Antibody variants against an HTH arsR-type domain-containing protein

The target, an HTH arsR-type domain-containing protein from Streptomycetaceae: MIEEQPSEPVCSPDSCRPVMTPEKALDLAGMFKALADPVRLRIASIVACCPAGEICMGDIAAEFNVSGPTVSHHLRKLREAGLLVSERRATEVYYRLTPERLGAAFGELTLLGIAKGDGRS

The starting antibody Fv, numbered sequentially along each chain: VH: QVQLQQSGPRLVRPSQTLSLTCAISGDSVTSDSANWSWIRQSPSRGLEWLGRTLYVVRWFNDYAVSVKSRITVNPDTSRNQFTLQLNSVTPEDTALYYCARVHVLMSARGSLYFDYWGQGTLVTVSS VL: QSALTQPASVSGSPGQSITISCTGTSSDVRDENSVNWYQQHPDKAPKVLLYEASKRASGVSSRFSGSKSGNTASLTISGLQAEDQADYHCSSIGKMNTLVFGGGTKLTVL

In silico complex, binder last:
Amino acid sequence: MIEEQPSEPVCSPDSCRPVMTPEKALDLAGMFKALADPVRLRIASIVACCPAGEICMGDIAAEFNVSGPTVSHHLRKLREAGLLVSERRATEVYYRLTPERLGAAFGELTLLGIAKGDGRS
Amino acid sequence: QVQLQQSGPRLVRPSQTLSLTCAISGDSVTSDSANWSWIRQSPSRGLEWLGRTLYVVRWFNDYAVSVKSRITVNPDTSRNQFTLQLNSVTPEDTALYYCARVHVLMSARGSLYFDYWGQGTLVTVSS
Amino acid sequence: QSALTQPASVSGSPGQSITISCTGTSSDVRDENSVNWYQQHPDKAPKVLLYEASKRASGVSSRFSGSKSGNTASLTISGLQAEDQADYHCSSIGKMNTLVFGGGTKLTVL
């Protein structure tokens, strides 16, 4: 009994996960645009590493030895992309990550890397 | 097919710690598409979200302001469950307590809704 | 205090349409487009009806619809039936990754 393999491209629709929707692509692109900056990547890592899950602008600025207005600009970019939420408490503004958005972004990057060790689920 | 089964005491004395457990079947407490919440309901306050735990690359917690000084929500990956601990309870903490799964949708604003609920545990706080 | 305001009760007769409002009243509500609606029958846990203001959850009748205008989301139930008698709750994302519920609305089917 002989079974013929189709002469299709190596990657067929049946062997791939669903293609990223336009809505996901728009959302993801906005997040990556906000993260496409060395300072903002470092800010995101600082906030992510805080045990309490939040940190004020002053403490972030101290990590970079830069002015408040400079840090505020970068925090605004991250907040506008939905990567941070914030709340004013007395004289300080506190920031938290939106962890599900970061997790989803990394999950989508893993799906893009289908090759061995890329983590396609 | 996801099921959440609650357990824990139904009577707690004032000043003690309320502890409840939510066992998960049909999903994992480390699921990347879900997070895990405790909610309570009383006639005077209606539904009140208390807090959550979720795993991304590590565990995160968020708590309602009204209880954040007294609450802890802990995952237990070995038993596939999560717990509520609420310290220093008063009669105002008397309520029907639910655990629930939060379904996470990717959108620009991060859509979150509760798609599976436990059976509910009525906890009375009195002396 | 709830950041989302709902009427305490509404009523309607079988076959009518009714609307339940959910209004954000403060800056505590982060994203009004993330408003969700739940139905709760007596002695049962809530069940999601709508998410993202207007999208129906799996298995939810098209008689349930949602809309949003400004700070107000609305749940409309058309062709009202006896089994629609229940409590209805809205929810949204609050400040700093918190989640908030409205006060709830009791629907009586006359």

All structures and changes in binding described here were predicted by computation, and none was measured.

In round 1, with the starting antibody as the reference, heavy-chain L112Y made predicted binding far weaker. This CDR-H3 leucine had only grazed target E100, and the variant could not be placed reliably on the target. So marginal a contact hardly explained the loss, though the site may have lacked room for an aromatic ring.

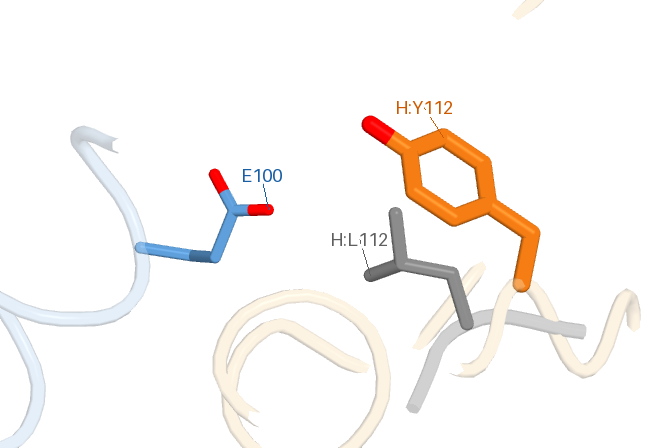
Heavy-chain L112Y overlaid on the reference pose near target E100, with the old side chain gray, the new one orange and target residues blue. Each close-up shows one of several predicted models, with close polar atoms joined by dashes; only those that persist from model to model count as bonds in the text.

Round 2, heavy-chain R58Y/S107N, came out far behind in the prediction. R58 in CDR-H2 had hydrogen-bonded to the backbone of target A48, while S107 in CDR-H3 had brushed target E23, D27 and R101. The new contacts were uncertain. Tyrosine may have missed the backbone bond, but either mutation could have been responsible.

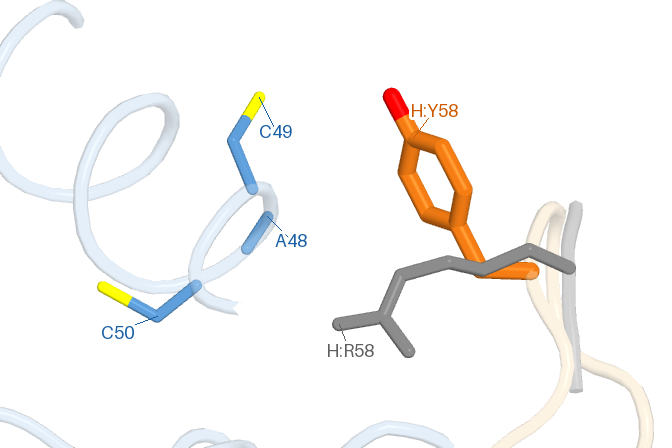
Heavy-chain R58Y overlaid on the reference pose, with target A48, C49 and C50.

Light-chain R30V/M96D, in round 3, was predicted to impair binding severely. R30 in CDR-L1 had made no lasting contact, whereas M96 in CDR-L3 had nestled against target strand residues V85, S86, E87, Y94, Y95 and R96. No dependable structure emerged, but a short, charged aspartate would plausibly lose that packing and be repelled by target E87.

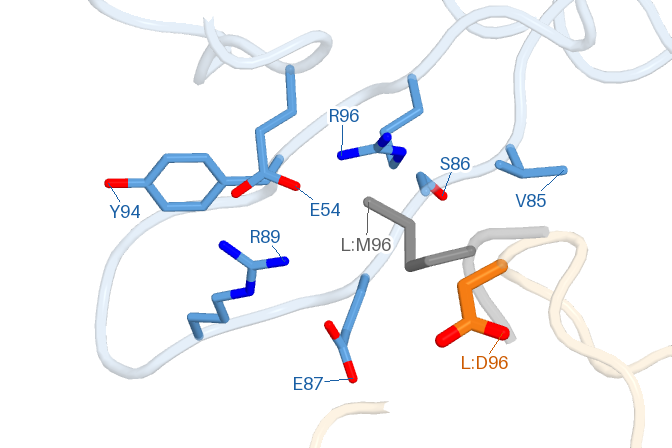
Light-chain M96D on the reference pose, with target residues including V85, E87, Y94 and R96.

Round 4 tested heavy-chain M106R, and predicted binding was much weaker. The CDR-H3 methionine had rested on target A104, in a helix. Arginine's placement was unresolved, though its positive charge may have been unwelcome near target K24 and R101.

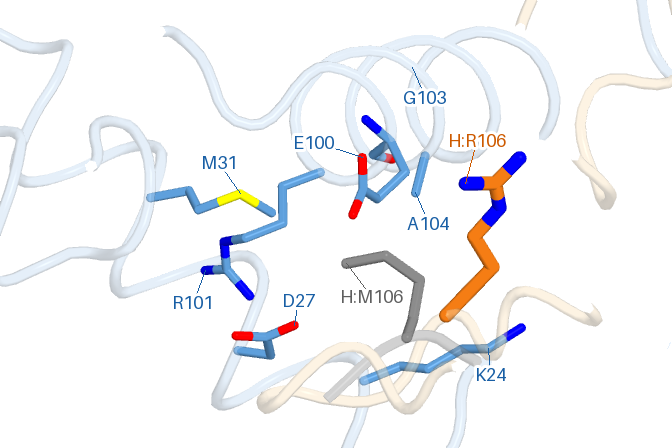
Heavy-chain M106R on the reference pose, with target residues including K24, D27, R101 and A104.

In round 5, heavy-chain R52H/L112F fell far behind in the prediction. R52 in CDR-H2 had formed a salt bridge with target E100, which the shorter, mostly neutral histidine would struggle to keep. Phenylalanine also put a ring back at heavy-chain position 112. Both mutations were therefore suspect, and no clear pose was obtained.

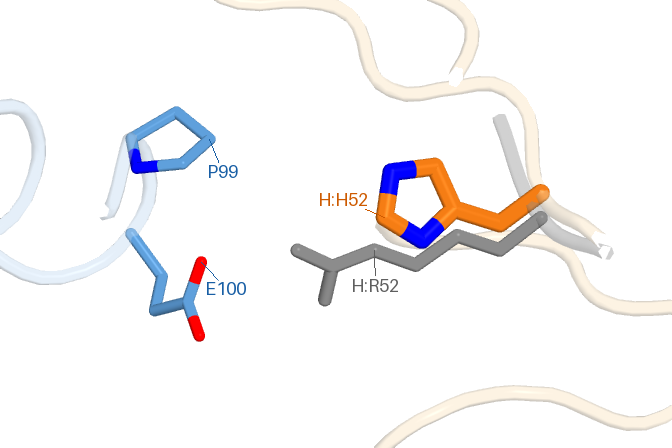
Heavy-chain R52H on the reference pose, beside target P99 and E100.

Heavy-chain R58F/R109D, in round 6, sharply weakened predicted binding. The variant's geometry was uncertain, but a phenylalanine side chain could not supply arginine's hydrogen bond to target A48. R109D reversed a charge in CDR-H3 at the fringe of target R101, and its share of the loss was unknown.

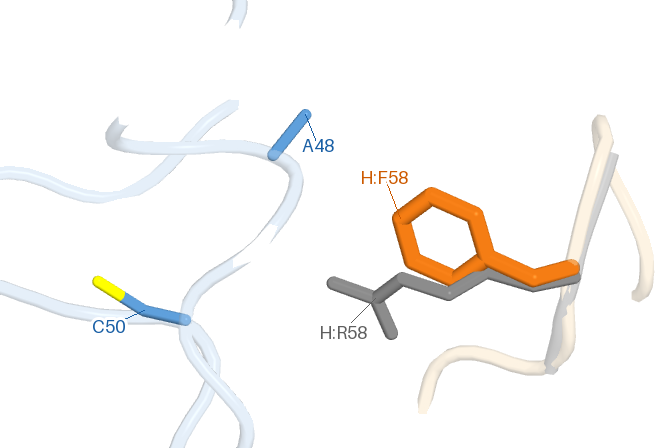
Heavy-chain R58F on the reference pose, beside target A48 and C50.

Round 7 tried light-chain M96F, which was predicted to impair binding. No trustworthy pose showed where the ring went. Since phenylalanine is also hydrophobic, the loss suggested that the target strands around V85 and Y94 favored methionine's slim, flexible shape.

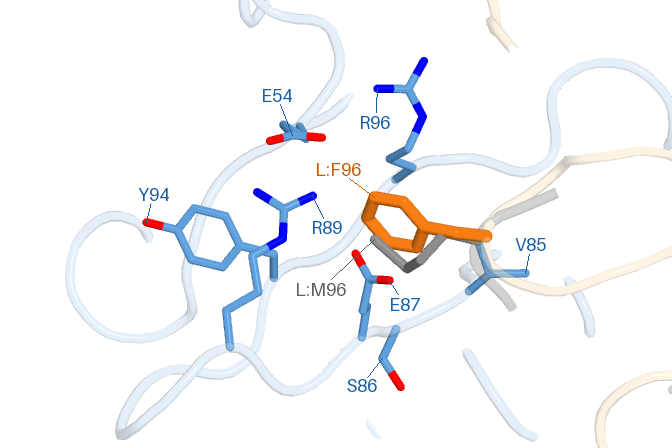
Light-chain M96F among target E54, V85, S86, E87, R89, Y94 and R96.

Round 8 combined heavy-chain S107L with light-chain N97H and came out behind in the prediction. The asparagine, in CDR-L3, had hydrogen-bonded to the backbone of target L97, while the serine had made only glancing contact. A bulkier histidine may have disturbed that bond, although the new contacts were unresolved and neither mutation was tested alone.

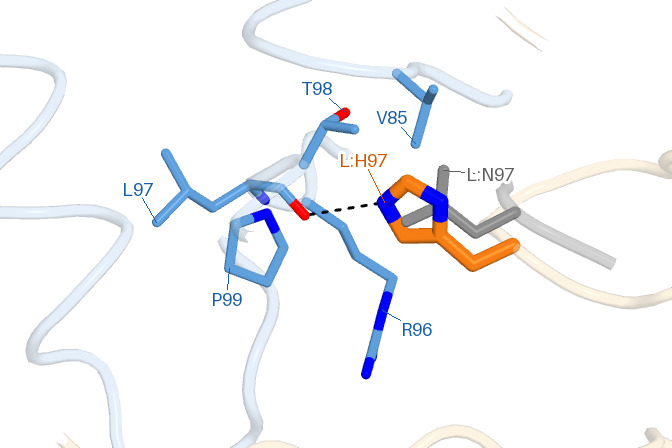
Light-chain N97H with target V85, R96, L97, T98 and P99.

With light-chain M96Q in round 9, predicted binding was far weaker. Glutamine resembles methionine in length and flexibility but ends in a polar amide. Although the variant had no reliable pose, this result and round 7 together implied that the target's strand surface needed both a nonpolar side chain and a fitting shape.

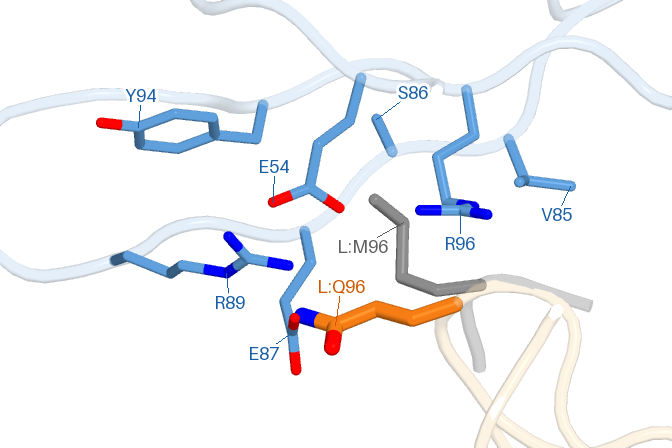
Light-chain M96Q on the reference pose, with target residues including V85, E87, Y94 and R96.

Round 10 paired heavy-chain R58V with light-chain M96W and was predicted to impair binding greatly. Valine's side chain could not hydrogen-bond to target A48, and tryptophan brought an even larger ring to a site where phenylalanine had fared poorly. Either could have explained the loss, and the complex was not modelled with any certainty.

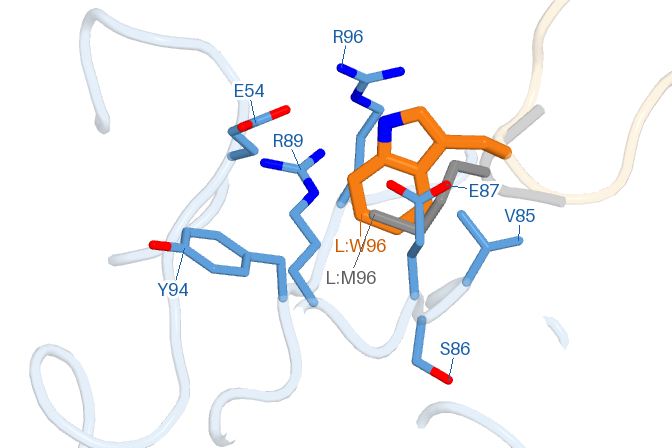
Light-chain M96W among target E54, V85, S86, E87, R89, Y94 and R96.

In round 11, heavy-chain M106L with light-chain M96F came out behind in the prediction. The pose was again doubtful. Because light-chain M96F alone had given a similar outcome, leucine near target A104 appeared neither to rescue it nor to add much harm. The starting antibody remained the reference.

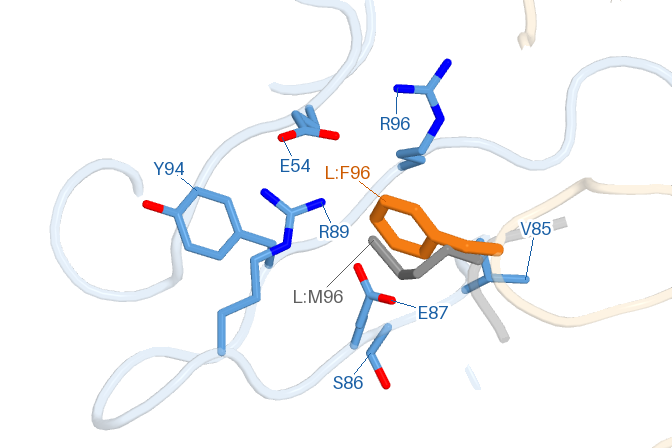
Light-chain M96F with target residues including V85, S86, E87, Y94 and R96.

Heavy-chain L54Q, in round 12, left predicted binding much weaker. The CDR-H2 leucine had lain against target P99 and E100. Glutamine could not be placed with confidence, but a polar amide was probably a poor substitute against the proline ring and the carbon stem of the glutamate.

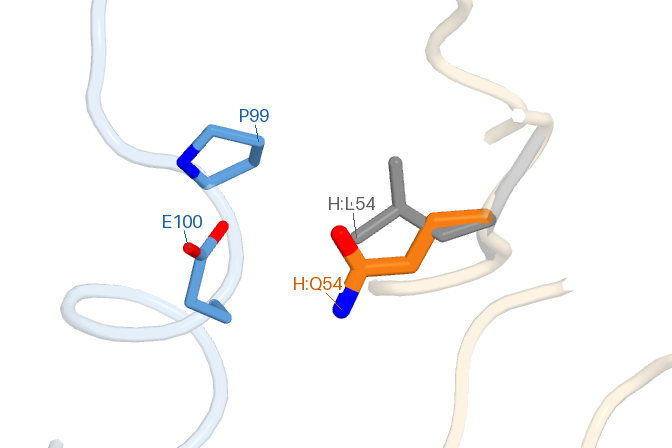
Heavy-chain L54Q on the reference pose, beside target P99 and E100.

Round 13 introduced heavy-chain D32L/L112P, which was predicted to improve binding and became the reference. In CDR-H1, D32 had made no lasting contact, whereas leucine settled against target G103 and F106. A helical glycine beside a phenylalanine offers a surface suited to a nonpolar side chain. In CDR-H3, proline gave up the faint contact with target E100, and heavy-chain M106 gained packing against target D27. The new leucine contact was a plausible cause, but proline might also have helped by shaping the loop.

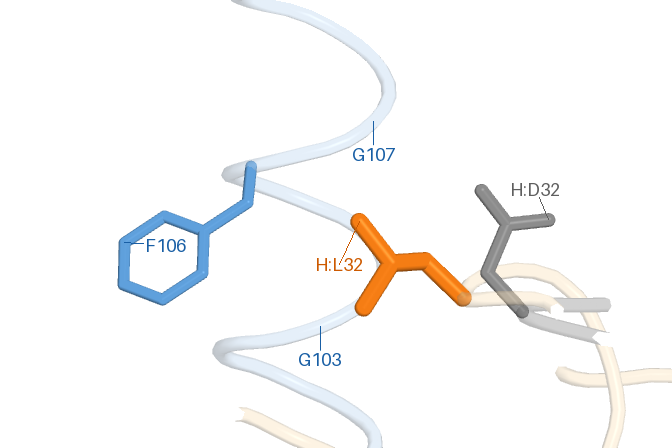
Heavy-chain D32L with target G103, F106 and G107.

In round 14, heavy-chain M106N/S107Y left predicted binding about the same. The methionine had contacted target D27, A104 and A105 and made a backbone hydrogen bond to target R101, while asparagine touched target K24 instead. Tyrosine lay against target K24 and D27, a fuller contact than serine had made. The gain at one position may have offset the loss at the other, and the pair was not carried forward.

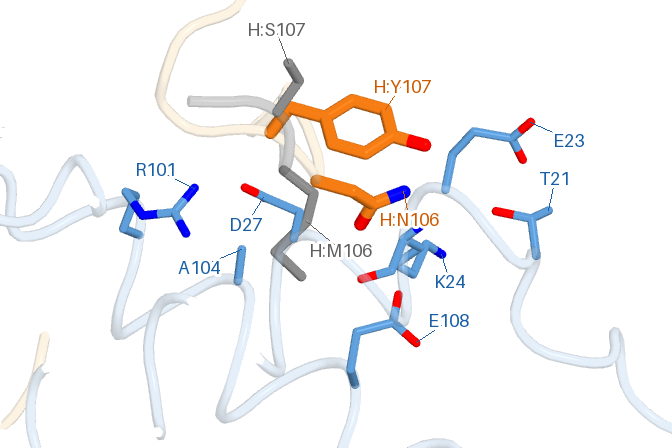
Heavy-chain M106N/S107Y with target residues including K24, D27, R101 and A104.

Heavy-chain F60K/S107L, in round 15, came out far behind in the prediction. F60 in CDR-H2 had covered target L97 and P99, a nonpolar patch that would probably suit a charged lysine poorly. The variant gave no dependable pose, however, and S107L, also present in round 8, could have contributed.

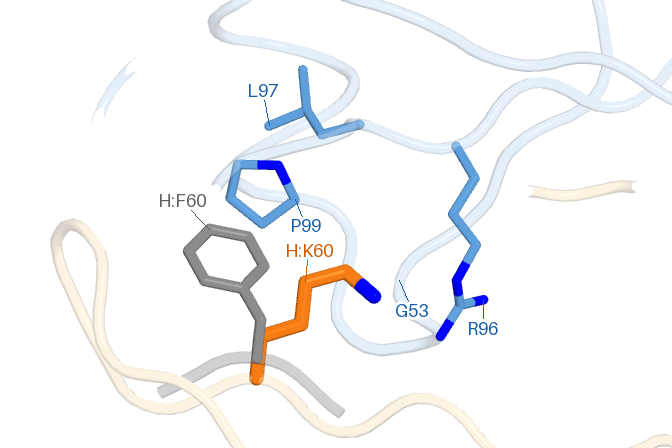
Heavy-chain F60K on the reference pose, with target G53, R96, L97 and P99.

Round 16 joined heavy-chain F60W to light-chain I93T, and predicted binding was stronger, so both entered the reference. Tryptophan kept the contacts with target L97 and P99 and also reached target A48, although heavy-chain M106 lost its packing against target D27. Light-chain position 93, in CDR-L3, had no persistent contact before or after. Broader coverage by the larger ring was the likelier explanation, but an indirect effect of the threonine could not be excluded.

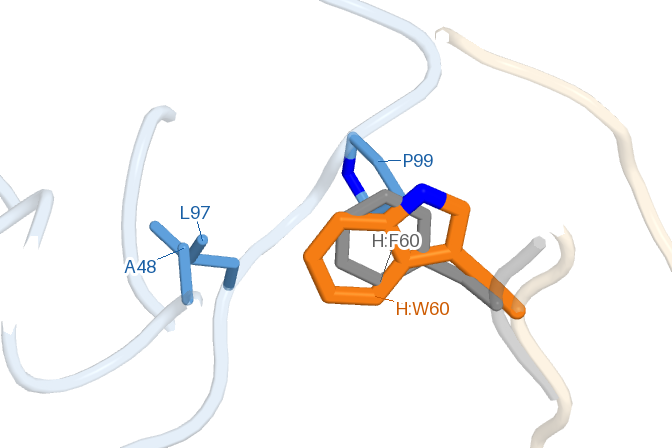
Heavy-chain F60W with target A48, L97 and P99.

In round 17, heavy-chain L54I came out ahead in the prediction and was kept. Isoleucine stayed against target E100 but no longer contacted P99, so its own contacts did not explain the gain. Elsewhere, light-chain M96 reached target E54, light-chain N97 met target V85, and heavy-chain K68 no longer sat near the like charge of target R89. Moving the side chain's branch point may have subtly reseated the antibody.

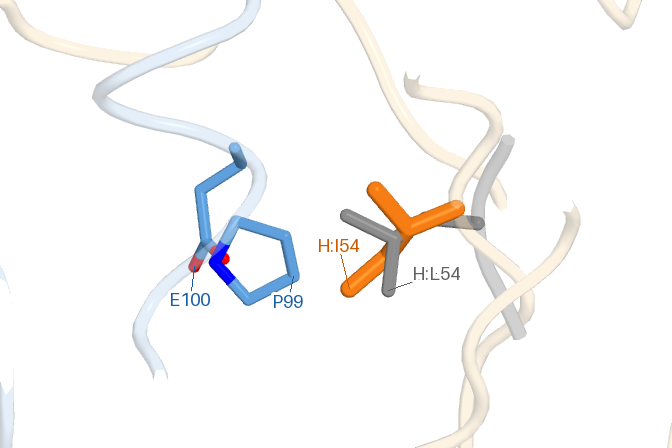
Heavy-chain L54I beside target P99 and E100.

The best design overall carried heavy-chain D32L/L54I/F60W/L112P and light-chain I93T. Its predicted binding was far stronger than that of the starting antibody, and its interface was modelled with moderate confidence.

Its sequence: VH: QVQLQQSGPRLVRPSQTLSLTCAISGDSVTSLSANWSWIRQSPSRGLEWLGRTIYVVRWWNDYAVSVKSRITVNPDTSRNQFTLQLNSVTPEDTALYYCARVHVLMSARGSPYFDYWGQGTLVTVSS VL: QSALTQPASVSGSPGQSITISCTGTSSDVRDENSVNWYQQHPDKAPKVLLYEASKRASGVSSRFSGSKSGNTASLTISGLQAEDQADYHCSSTGKMNTLVFGGGTKLTVL

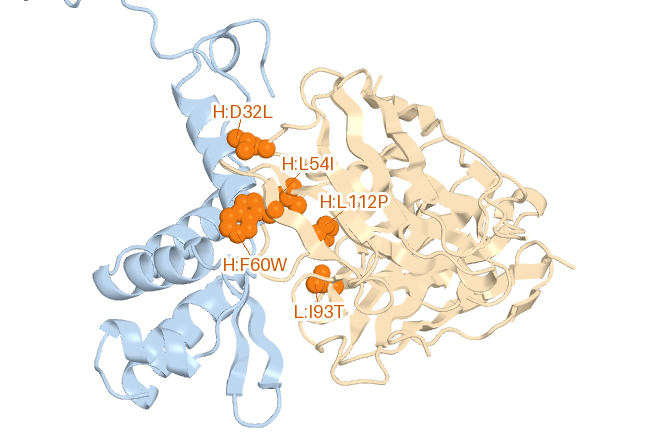
The final complex, with the target pale blue, the antibody pale orange and side chains that differ from the start as orange spheres.

Against this target, the predictions favored nonpolar heavy-chain residues along the target stretch from L97 to G107: leucine at 32, isoleucine at 54, valine at 56 and tryptophan at 60. On the target's strands they favored light-chain M96 over every replacement tried. Heavy-chain M106 ended up against target D27, L28, M31, A104 and E108, though asparagine was tolerated there alongside tyrosine at 107.

The favored design also retained salt bridges from heavy-chain R52 to target E100 and from heavy-chain D62 to target R96, plus hydrogen bonds from heavy-chain R58 and light-chain N97 to the target backbone. The predictions argued against glutamine at heavy-chain 54, arginine at heavy-chain 106, tyrosine at heavy-chain 112, and polar or aromatic residues at light-chain 96. Lysine at heavy-chain 60 and replacements of heavy-chain R52, heavy-chain R58 or light-chain N97 also looked unfavorable, though that evidence came only from paired mutations.